The binder covers a patch of a DUF1697 domain-containing protein from Bacteroidota, where short stretches of strand and helix are bordered by several loops, some rich in glycine. It is a minibinder of 67 residues in three helices, and its first helix supplies much of the starting interface.

Target sequence: MNQFVIFLRGVNVGGNATVKMDVLKKSLAENGCRQVITYINSGNIWVTTENDQKTTIKIIKEIIQLKFGITVEMILKTKEELSEIITHDPFDPKETTDPSRKIVMMLSKTIDSVKMDAFKKEAKWNEIYRFAGNLLYVYYPDGAGRSKFTNNFVENKLQVVSTARNWNTLQKMIDLFAPATN

Starting binder sequence: IEDIIDYLEEALAQGDFNEEARSLAAAILDILRKARARGGRFTESEREALMYLLFAFIQALRRQAAQ

Predicted complex (target, then binder):
């Protein structure tokens, strides 16, 4: 049995890409997924399945298309990969003191060094960011409200699928996968 | 208040709001951060502004969804 966390890209924002998470949870359970847990409307899903990563993504896409009539991209992580996002935080904790301003953008692939260097040279950002494998950690010293350093911008610039999650959301998903007795 | 700040920061970082919705979300977030800095207390003018901004934000989201 495989354990995956799935982060849906851009669901339930305003009314675009509406996915009823309780319907999705039930449909996944009816399609061979076990221990299905969803957390908040931004599309955070824990599943246990016999299927591999690629097949799991295909099943979830098909269910969402069938039930909600939309196509949704997603990022899938193992339990170990999710835990490593938190434990391998590349930021200096003295410079990144507000976890509500810390975002991890989970990329569909690792960015090669040529694209990464071009990205870094193209503009100077007030935001603090670090690439790590297929992750892009971003801290917003002034908050994300007026920032142009968005997940959408990163996807377009780097030609990847990506989805962003707040630090506290990622920590909550870890807590949900390793249920504490107290 | 902390949960709402987390939601708005994450949603704004996604970049999927149109300019109207983004601007309103950012203004709401500004008020929430000031209140957090004061231990979660809103001034009377902040409560009044927040009521207006929340209504306007919901309407902006509905307009975005209708596009």
């Amino acid at each position: 049995m495989n354990q995956f966390v799935i982060f849906l890209r851009g669901v339930n924002v305003g009314g675009n890409a509406t996915v009823k998470m309780d319907v999705l949870k039930k449909s996944l359970a009816e399609n061979g997924c076990r221990q299905v847990i969803t957390y908040i409307n931004s599309g955070n899903i824990w599943v246990t399945t016999e299927n591999d990563q690629k097949t799991t993504i295909k099943i979830i896409k098909e269910i969402i298309q069938l039930k909600f009539g939309i196509t949704v991209e997603m990022i899938l992580k193992t339990k170990e990969e999710l835990s490593e996002i938190i434990t391998h935080d590349p930021f200096d904790p003295k410079e990144t003191t507000d976890p509500s301003r810390k975002i991890v953008m989970m990329l569909s692939k690792t960015i090669d060094s040529v694209k990464m260097d071009a990205f870094k040279k193209e503009a100077k950002w007030n935001e603090i960011y670090r690439f790590a494998g297929n992750l892009l950690y971003v801290y917003y010293p002034d908050g994300a409200g007026r920032s142009k350093f968005t997940n959408n911008f990163v996807e377009n610039k780097l030609q990847v699928v990506s989805t962003a999650r707040n630090w506290n959301t990622l920590q909550k998903m870890i807590d949900l996968f390793a249920p504490a007795t107290n | 208040i902390e949960d709402i700040i987390d939601y708005l920061e994450e949603a704004l970082a996604q970049g999927d709001f149109n300019e109207e919705a983004r601007s309103l979300a950012a203004a709401i977030l500004d008020i929430l951060r000031k209140a957090r800095a004061r231990g979660g207390r809103f001034t009377e003018s902040e409560r009044e502004a927040l009521m207006y901004l929340l209504f306007a934000f919901i309407q902006a989201l509905r307009r975005q969804a209708a596009q």

All structures and outcomes here come from computation, and none has been measured experimentally. In each round a script mutates the binder, and the variant is compared with the incumbent, the best design so far. Mutated residues always belong to the binder.

## Round 1

The mutations are Asp3 to Glu, Leu12 to Phe, Arg33 to Tyr and Glu44 to Asp. Leu12 lies against target Ala144 and Gly145, and Arg33 against the like-charged target Arg101; the other two have no lasting contact.

Predicted affinity is lower, and the starting design stays. Phe12 keeps the leucine's partners, Tyr33 hydrogen-bonds to target Arg101, and Glu3 grazes target Tyr39. These contacts do not explain the loss, and no single mutation can be blamed.

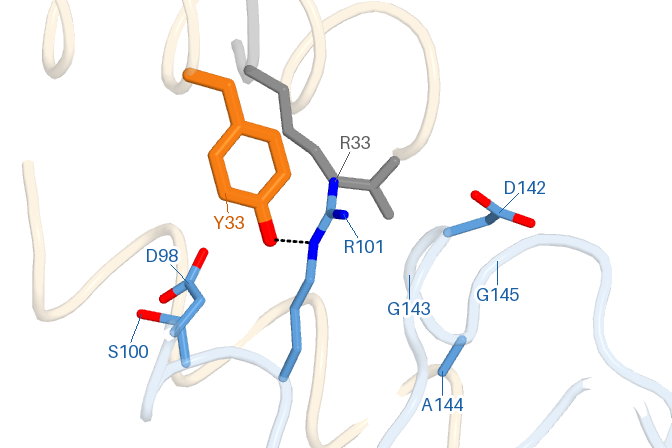
Arg33 to Tyr near target Asp98, Ser100 and Arg101, with the old side chain gray, the new one orange and target residues blue. Here and below, any dashes link polar atoms that lie close in one sampled model; the description keeps to bonds found in a majority of the models.

## Round 2

Arg36 to Tyr alters a second-helix residue that forms a salt bridge with target Asp98 and a hydrogen bond with Ser100, close to the target's positive Arg101.

Computed binding is essentially unchanged, so the incumbent stands. Tyr36 makes no persistent contact. Relief of charge repulsion may offset the lost bonds, or these may contribute little.

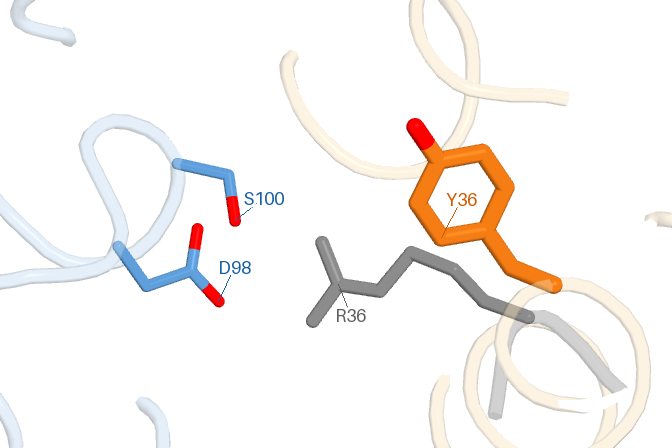
Arg36 to Tyr, with target Asp98 and Ser100.

## Round 3

In the first helix, Ile5 to Val shortens a side chain that only brushes target Ser100.

The modelled interface neither improves nor deteriorates, and Ile5 is retained. Valine makes the same glancing contact, so the missing methyl group probably does little for binding.

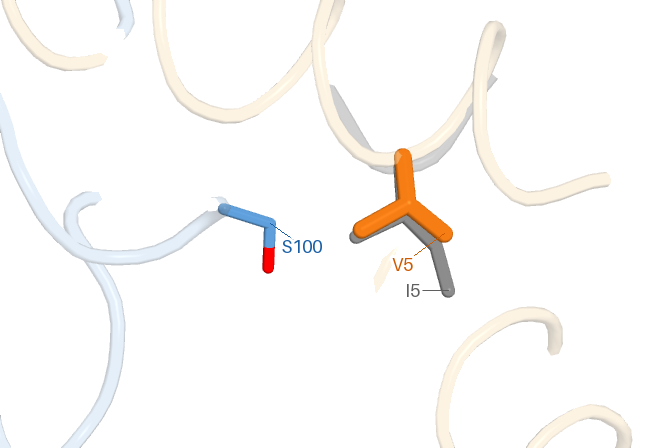
Ile5 to Val beside target Ser100.

## Round 4

This round combines Glu9 to Lys, Leu12 to Pro, Ala13 to Leu and Phe17 to Arg. Glu9 touches target Ser100 and hydrogen-bonds to the backbone of Ala144, a target residue that Leu12 also covers. Ala13 sits against target Ile103 and Tyr140, and Phe17 against target Val13.

Predicted binding is far weaker, and the variant is discarded. It has no reliably modelled placement on the target. A charge reversal, a proline within a helix, added bulk and a lost aromatic ring are all plausible causes.

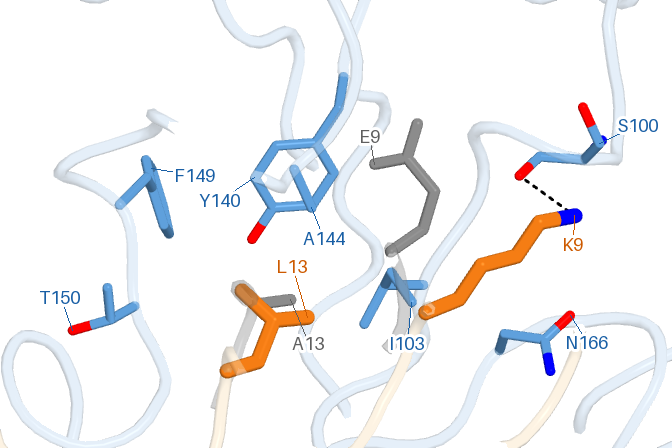
Ala13 to Leu and Glu9 to Lys, with target Ser100, Ile103, Tyr140 and Ala144.

## Round 5

Leu29 to Val changes a second-helix residue with no sustained target contact.

Predicted affinity is higher, and the variant becomes the incumbent. Val29 makes no lasting contact either, and binder Glu9 ceases to rest on target Ser100. The contacts leave the gain unexplained, though a shift in how the binder's helices pack is conceivable.

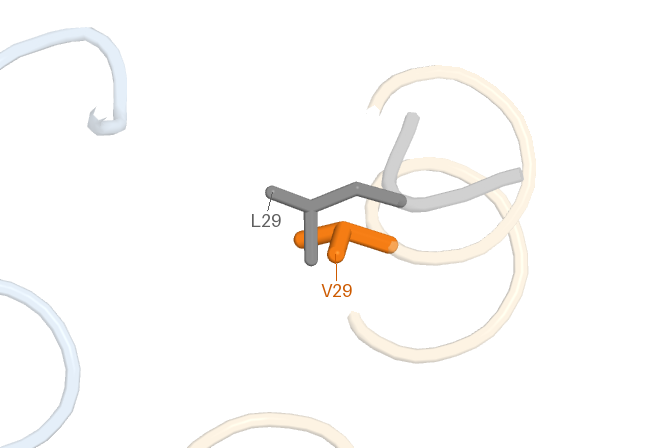
Leu29 to Val, with no target residue near enough to be drawn.

## Round 6

Glu9 to Pro, Asp16 to Glu, Ala26 to Thr and Gln64 to Lys are tried together. Glu9 bonds to the target's Ala144 backbone, and Asp16 to target Arg9 and Asn152. Ala26 lies on target Gly145, while Gln64 skims target Asn16.

The modelled interface deteriorates sharply, and nothing is kept. Pro9 makes only faint contacts, Glu16 holds target Arg9 but loses Asn152, and Thr26 extends to target Arg146. Binder Asp6 also leaves target Asn166 and Asn168 for Tyr39, suggesting that the first helix has shifted, perhaps because of the proline.

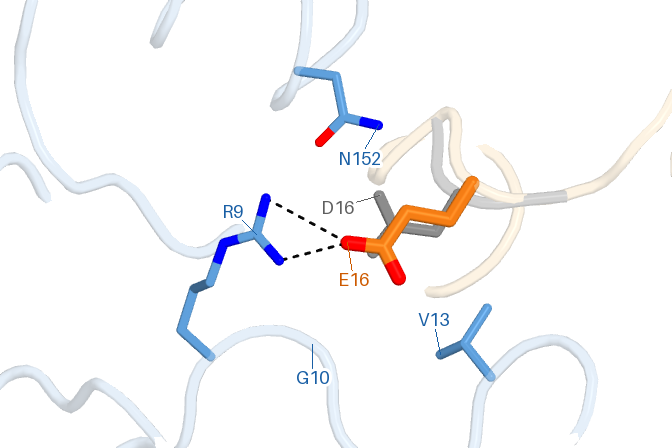
Asp16 to Glu, with target Arg9, Gly10, Val13 and Asn152.

## Round 7

Glu9 to Asp keeps the charge but removes a methylene from the side chain that hydrogen-bonds to the backbone of target Ala144.

Computed binding goes down steeply, so Glu9 remains. Asp9 loses that bond and only grazes its surroundings. The position apparently needs a hydrogen-bond acceptor with glutamate's reach, which the lysine and proline tried earlier also lack.

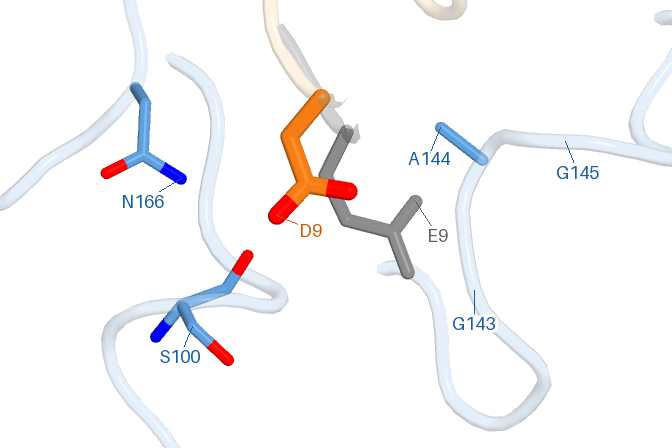
Glu9 to Asp, with target Ser100, Gly143, Ala144, Gly145 and Asn166.

## Round 8

Arg36 to Lys exchanges one positive side chain for another at the salt bridge with target Asp98.

Predicted affinity holds level, and the incumbent is unchanged. Lys36 has no stable partner on the target. Since tyrosine was also tolerated, this salt bridge seems dispensable.

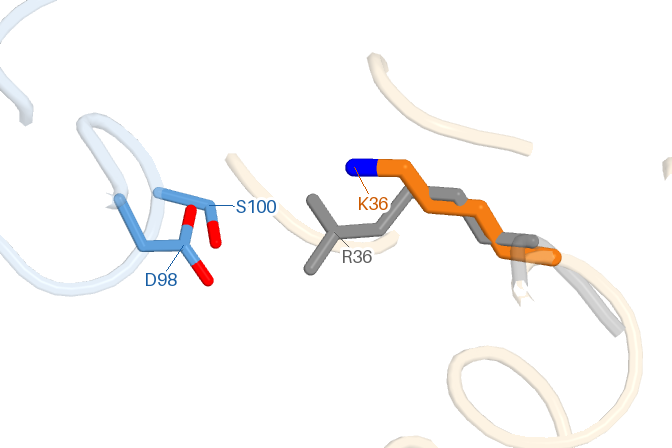
Arg36 to Lys near target Asp98 and Ser100.

## Round 9

In the loop after the first helix, Phe17 to Ser replaces a ring that rests on target Val13.

Predicted binding is weaker, and the phenylalanine stays. Ser17 hardly reaches target Val13, and binder Gln14 loses its packing against target Asn151. A small polar group probably leaves the hydrophobic valine poorly covered.

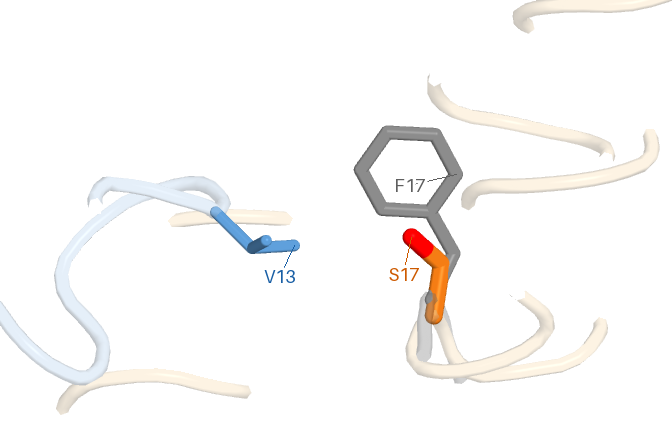
Phe17 to Ser beside target Val13.

## Round 10

Leu12 to Ala trims the side chain lying across target Ala144 and Gly145.

Computed binding goes down, and the mutation is dropped. Ala12 reaches target Ala144 but not Gly145. Despite some new contacts nearby, binder Asp16 loses target Arg9 and Asn152, and binder Arg22 loses the target's Gly145 backbone. Leucine's bulk may both cover this loop and position neighbouring residues.

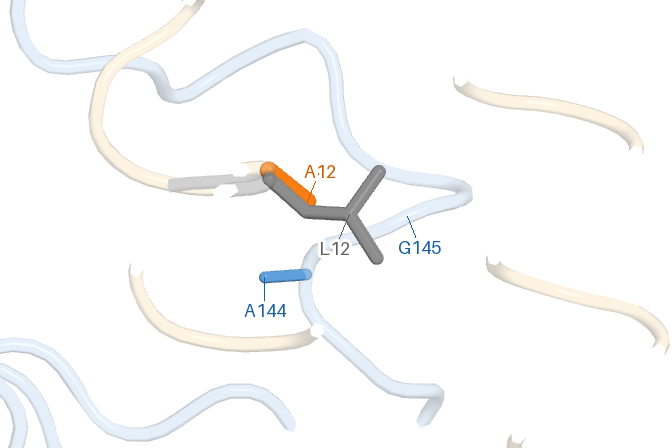
Leu12 to Ala, with target Ala144 and Gly145.

## Round 11

Arg33 to Tyr is now tried alone. In the incumbent, this arginine forms a salt bridge with target Asp98 and a hydrogen bond with Ser100, while pressing against the target's Arg101.

The modelled interface improves, and Tyr33 joins Val29 in the incumbent. The tyrosine lies against target Arg101 and hydrogen-bonds to it, while binder Asp6 gains a bond to target Ser100. A neutral ring probably suits an arginine neighbour better than another positive charge does. The loss in round 1 may therefore have come from the accompanying mutations, although that variant also lacked Val29.

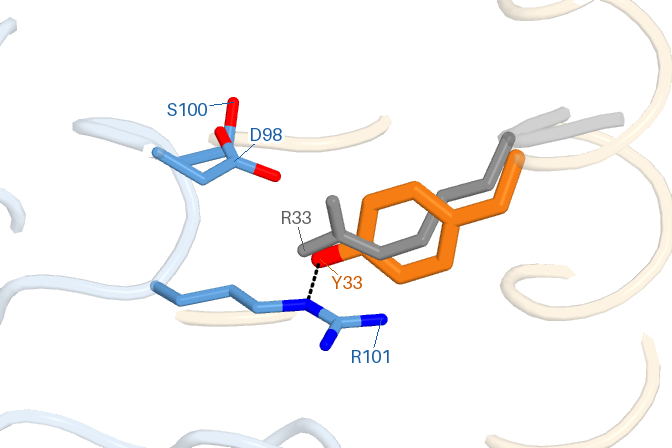
Arg33 to Tyr, with target Asp98, Ser100 and Arg101.

## Round 12

Glu48 to Arg reverses a charge in the third helix, at a position without lasting target contact.

There is no appreciable change in predicted affinity, and Glu48 is kept. Arg48 finds no partner either, presumably because it is too far from the target.

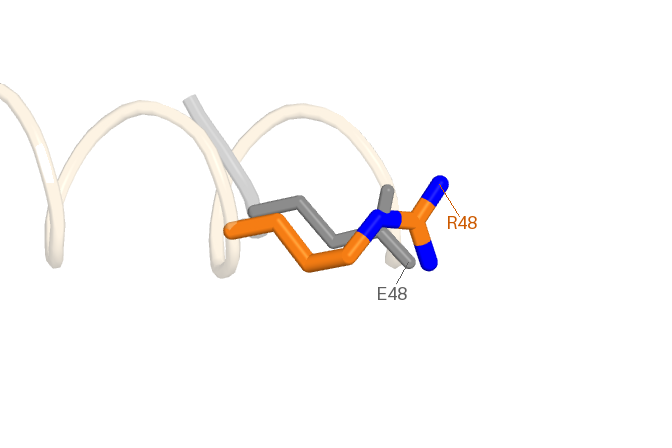
Glu48 to Arg, with no target residue within the close-up.

## Round 13

The variant carries Ala13 to Ser, Gly15 to Ser, Phe17 to Val and Leu61 to Gln. Ala13 contacts target Ile103, Tyr140 and Asn151, and Gly15 lightly touches target Thr150 and Asn152. Phe17 and Leu61 rest on target Val13 and Gly14, respectively.

Predicted affinity is much lower, leaving the incumbent in place. Ser13 and Val17 keep their predecessors' partners and Ser15 hydrogen-bonds to target Asn152, but Gln61 scarcely meets target Gly14. Binder Gln14 also loses its backbone bond to target Asn152. Replacing the flexible glycine could distort the end of the helix, though no mutation is isolated here.

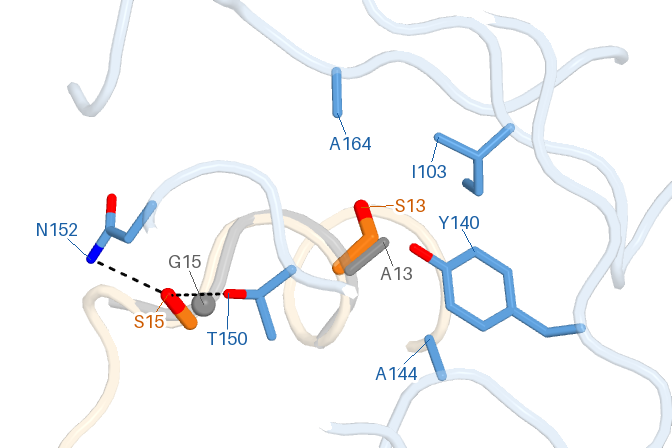
Ala13 to Ser and Gly15 to Ser, with target Ile103, Tyr140, Thr150 and Asn152.

## Round 14

The mutations are Tyr7 to Gln, Asp16 to Leu, Tyr52 to Phe and Leu54 to Ile. Tyr7 grazes target Asn12 and Ile40, and Asp16 has a salt bridge to target Arg9 and a hydrogen bond to target Asn152. The two third-helix residues make no regular contact.

Computed binding goes up, and all four enter the incumbent. Gln7 settles against target Ile40, Leu16 lies on target Gly10, Val13 and Asn152, and binder Phe17 now also reaches target Gly14. Phe52 and Ile54 remain without target partners. Nonpolar packing may be worth more here than the lost salt bridge, but the gain belongs to the set.

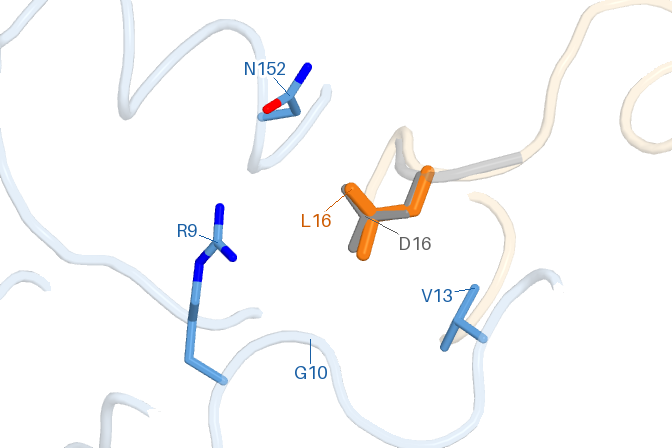
Asp16 to Leu, with target Arg9, Gly10, Val13 and Asn152.

## Round 15

Ala13 to Ile is combined with Leu16 to Tyr, Ala26 to Val and Arg36 to Glu. Ala13 touches target Ile103 and bonds through its backbone to target Asn151. Leu16 covers target Gly10, Val13 and Asn152, Ala26 meets target Gly145, and Arg36 bonds to target Asp98 and Ser100.

Predicted binding becomes far weaker, and the set is rejected. Ile13 keeps the backbone bond but trades target Ile103 for Tyr140, Ala144 and Thr150. Tyr16 adds a bond to target Arg9, Val26 reaches target Arg146, and Glu36 has no partner. Binder Glu2 and Asp6 both release target Ser100, so crowding at position 13 may have displaced the helix, although the other mutations could contribute.

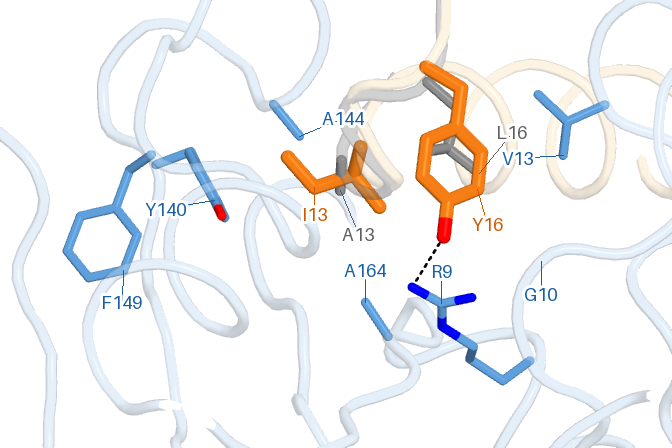
Ala13 to Ile and Leu16 to Tyr, with target Arg9, Val13, Tyr140 and Ala144.

## Round 16

Ala26 to Asn places a larger, polar side chain where the second helix meets target Gly145.

Computed binding stays about level, so Ala26 is retained. Asn26 hydrogen-bonds to the target's Gly145 backbone and also touches its Arg146. The cost of stripping water from the amide may cancel the value of these contacts.

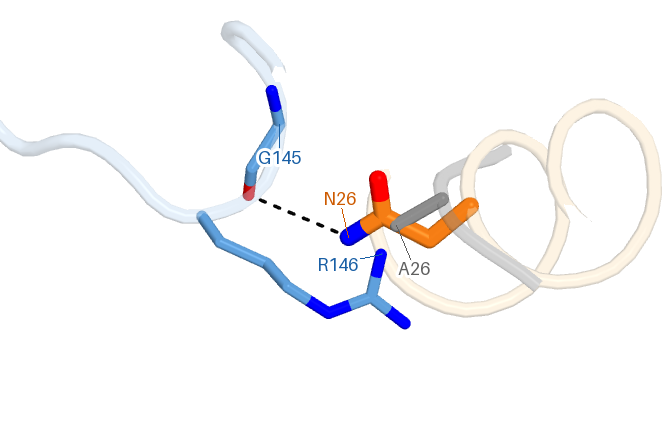
Ala26 to Asn, with target Gly145 and Arg146.

## Round 17

This round brings together Ile1 to Val, Glu2 to Gln, Ala26 to Val and Ile58 to Gln. Glu2 hydrogen-bonds to target Ser100 near the like-charged target Asp98, and Ala26 rests on target Gly145. Neither isoleucine engages the target consistently.

The modelled interface is much as before, and the incumbent stands. Gln2 keeps the hydrogen bond without the repulsion, and Val26 still lies on target Gly145. Its tolerance here suggests that Val26 alone does not account for the loss in round 15.

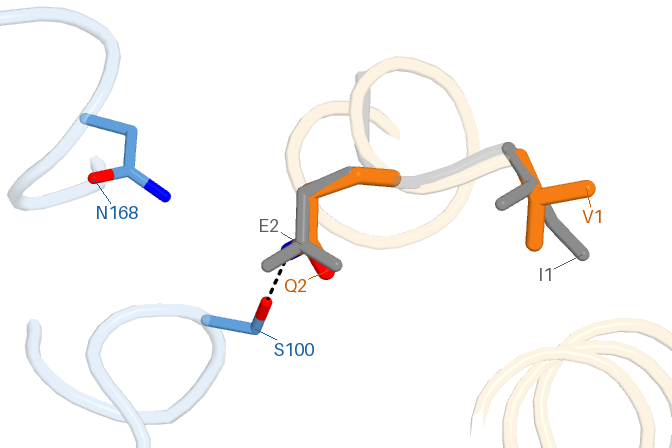
Glu2 to Gln and Ile1 to Val, with target Ser100 and Asn168.

## Round 18

The mutations are Ala13 to Leu, Gln14 to Leu, Phe17 to Leu and Gln64 to Pro. Ala13 contacts target Ile103 and Asn151, while Gln14 hydrogen-bonds to the backbones of target Asn152 and Ala164. Phe17 covers target Val13 and Gly14, and Gln64 also touches that glycine.

Predicted affinity is drastically lower, and none is adopted. No trustworthy bound arrangement emerges. Leu13 also appeared in round 4, which makes crowding a suspect, but the lost Gln14 amide or a proline in the third helix could also be responsible.

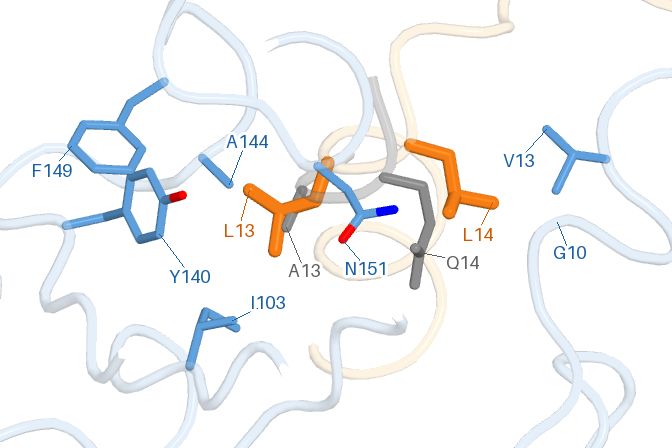
Ala13 to Leu and Gln14 to Leu, with target Ile103, Tyr140, Ala144 and Asn151.

## What the target wants from a binder

The best design is the round 14 variant, carrying Tyr7 to Gln, Asp16 to Leu, Leu29 to Val, Arg33 to Tyr, Tyr52 to Phe and Leu54 to Ile. Its interface is confidently modelled, and its predicted binding is far stronger than that of the starting design.

Final binder sequence: IEDIIDQLEEALAQGLFNEEARSLAAAIVDILYKARARGGRFTESEREALMFLIFAFIQALRRQAAQ

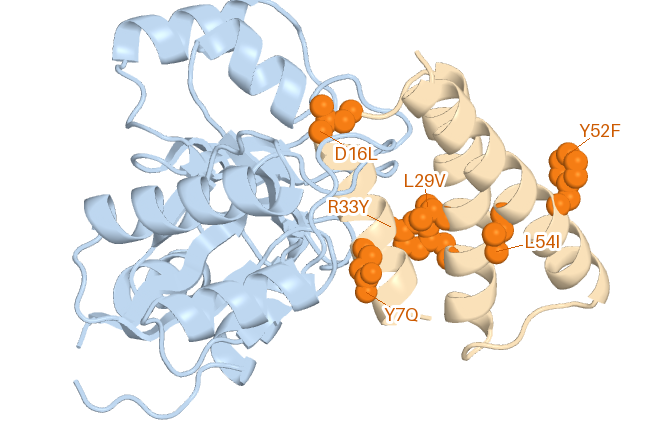
The whole final complex, with the target pale blue, the binder pale orange and side chains that differ from the start as orange spheres.

The predictions favor a first helix anchored by hydrogen bonds. Binder Glu9 needs its full length to reach the target's Ala144 backbone. Binder Asp6 bonds to target Ser100 and Asn168, Glu10 to target Ser42, Asn166 and Thr169, and Gln14 to target Asn152 and Ala164, although these three binder positions are never varied alone.

Around this polar centre, the predictions favor substantial hydrophobic side chains: Leu12 on target Ala144 and Gly145, and Phe17 on target Val13, joined by Leu16, whose support comes only from a combined change. Opposite target Arg101, a neutral tyrosine at binder position 33 is preferred to arginine. Val29 helps without a lasting target contact, whereas binder positions 5, 26, 36 and 48 tolerate the single substitutions tried.

The clearest things to avoid are shortening binder residues 9, 12 or 17 and placing a positive charge at position 33. Replacing binder Ala13 or putting proline into a helix also looks risky, since every such variant has much weaker predicted binding, though each carries other mutations as well.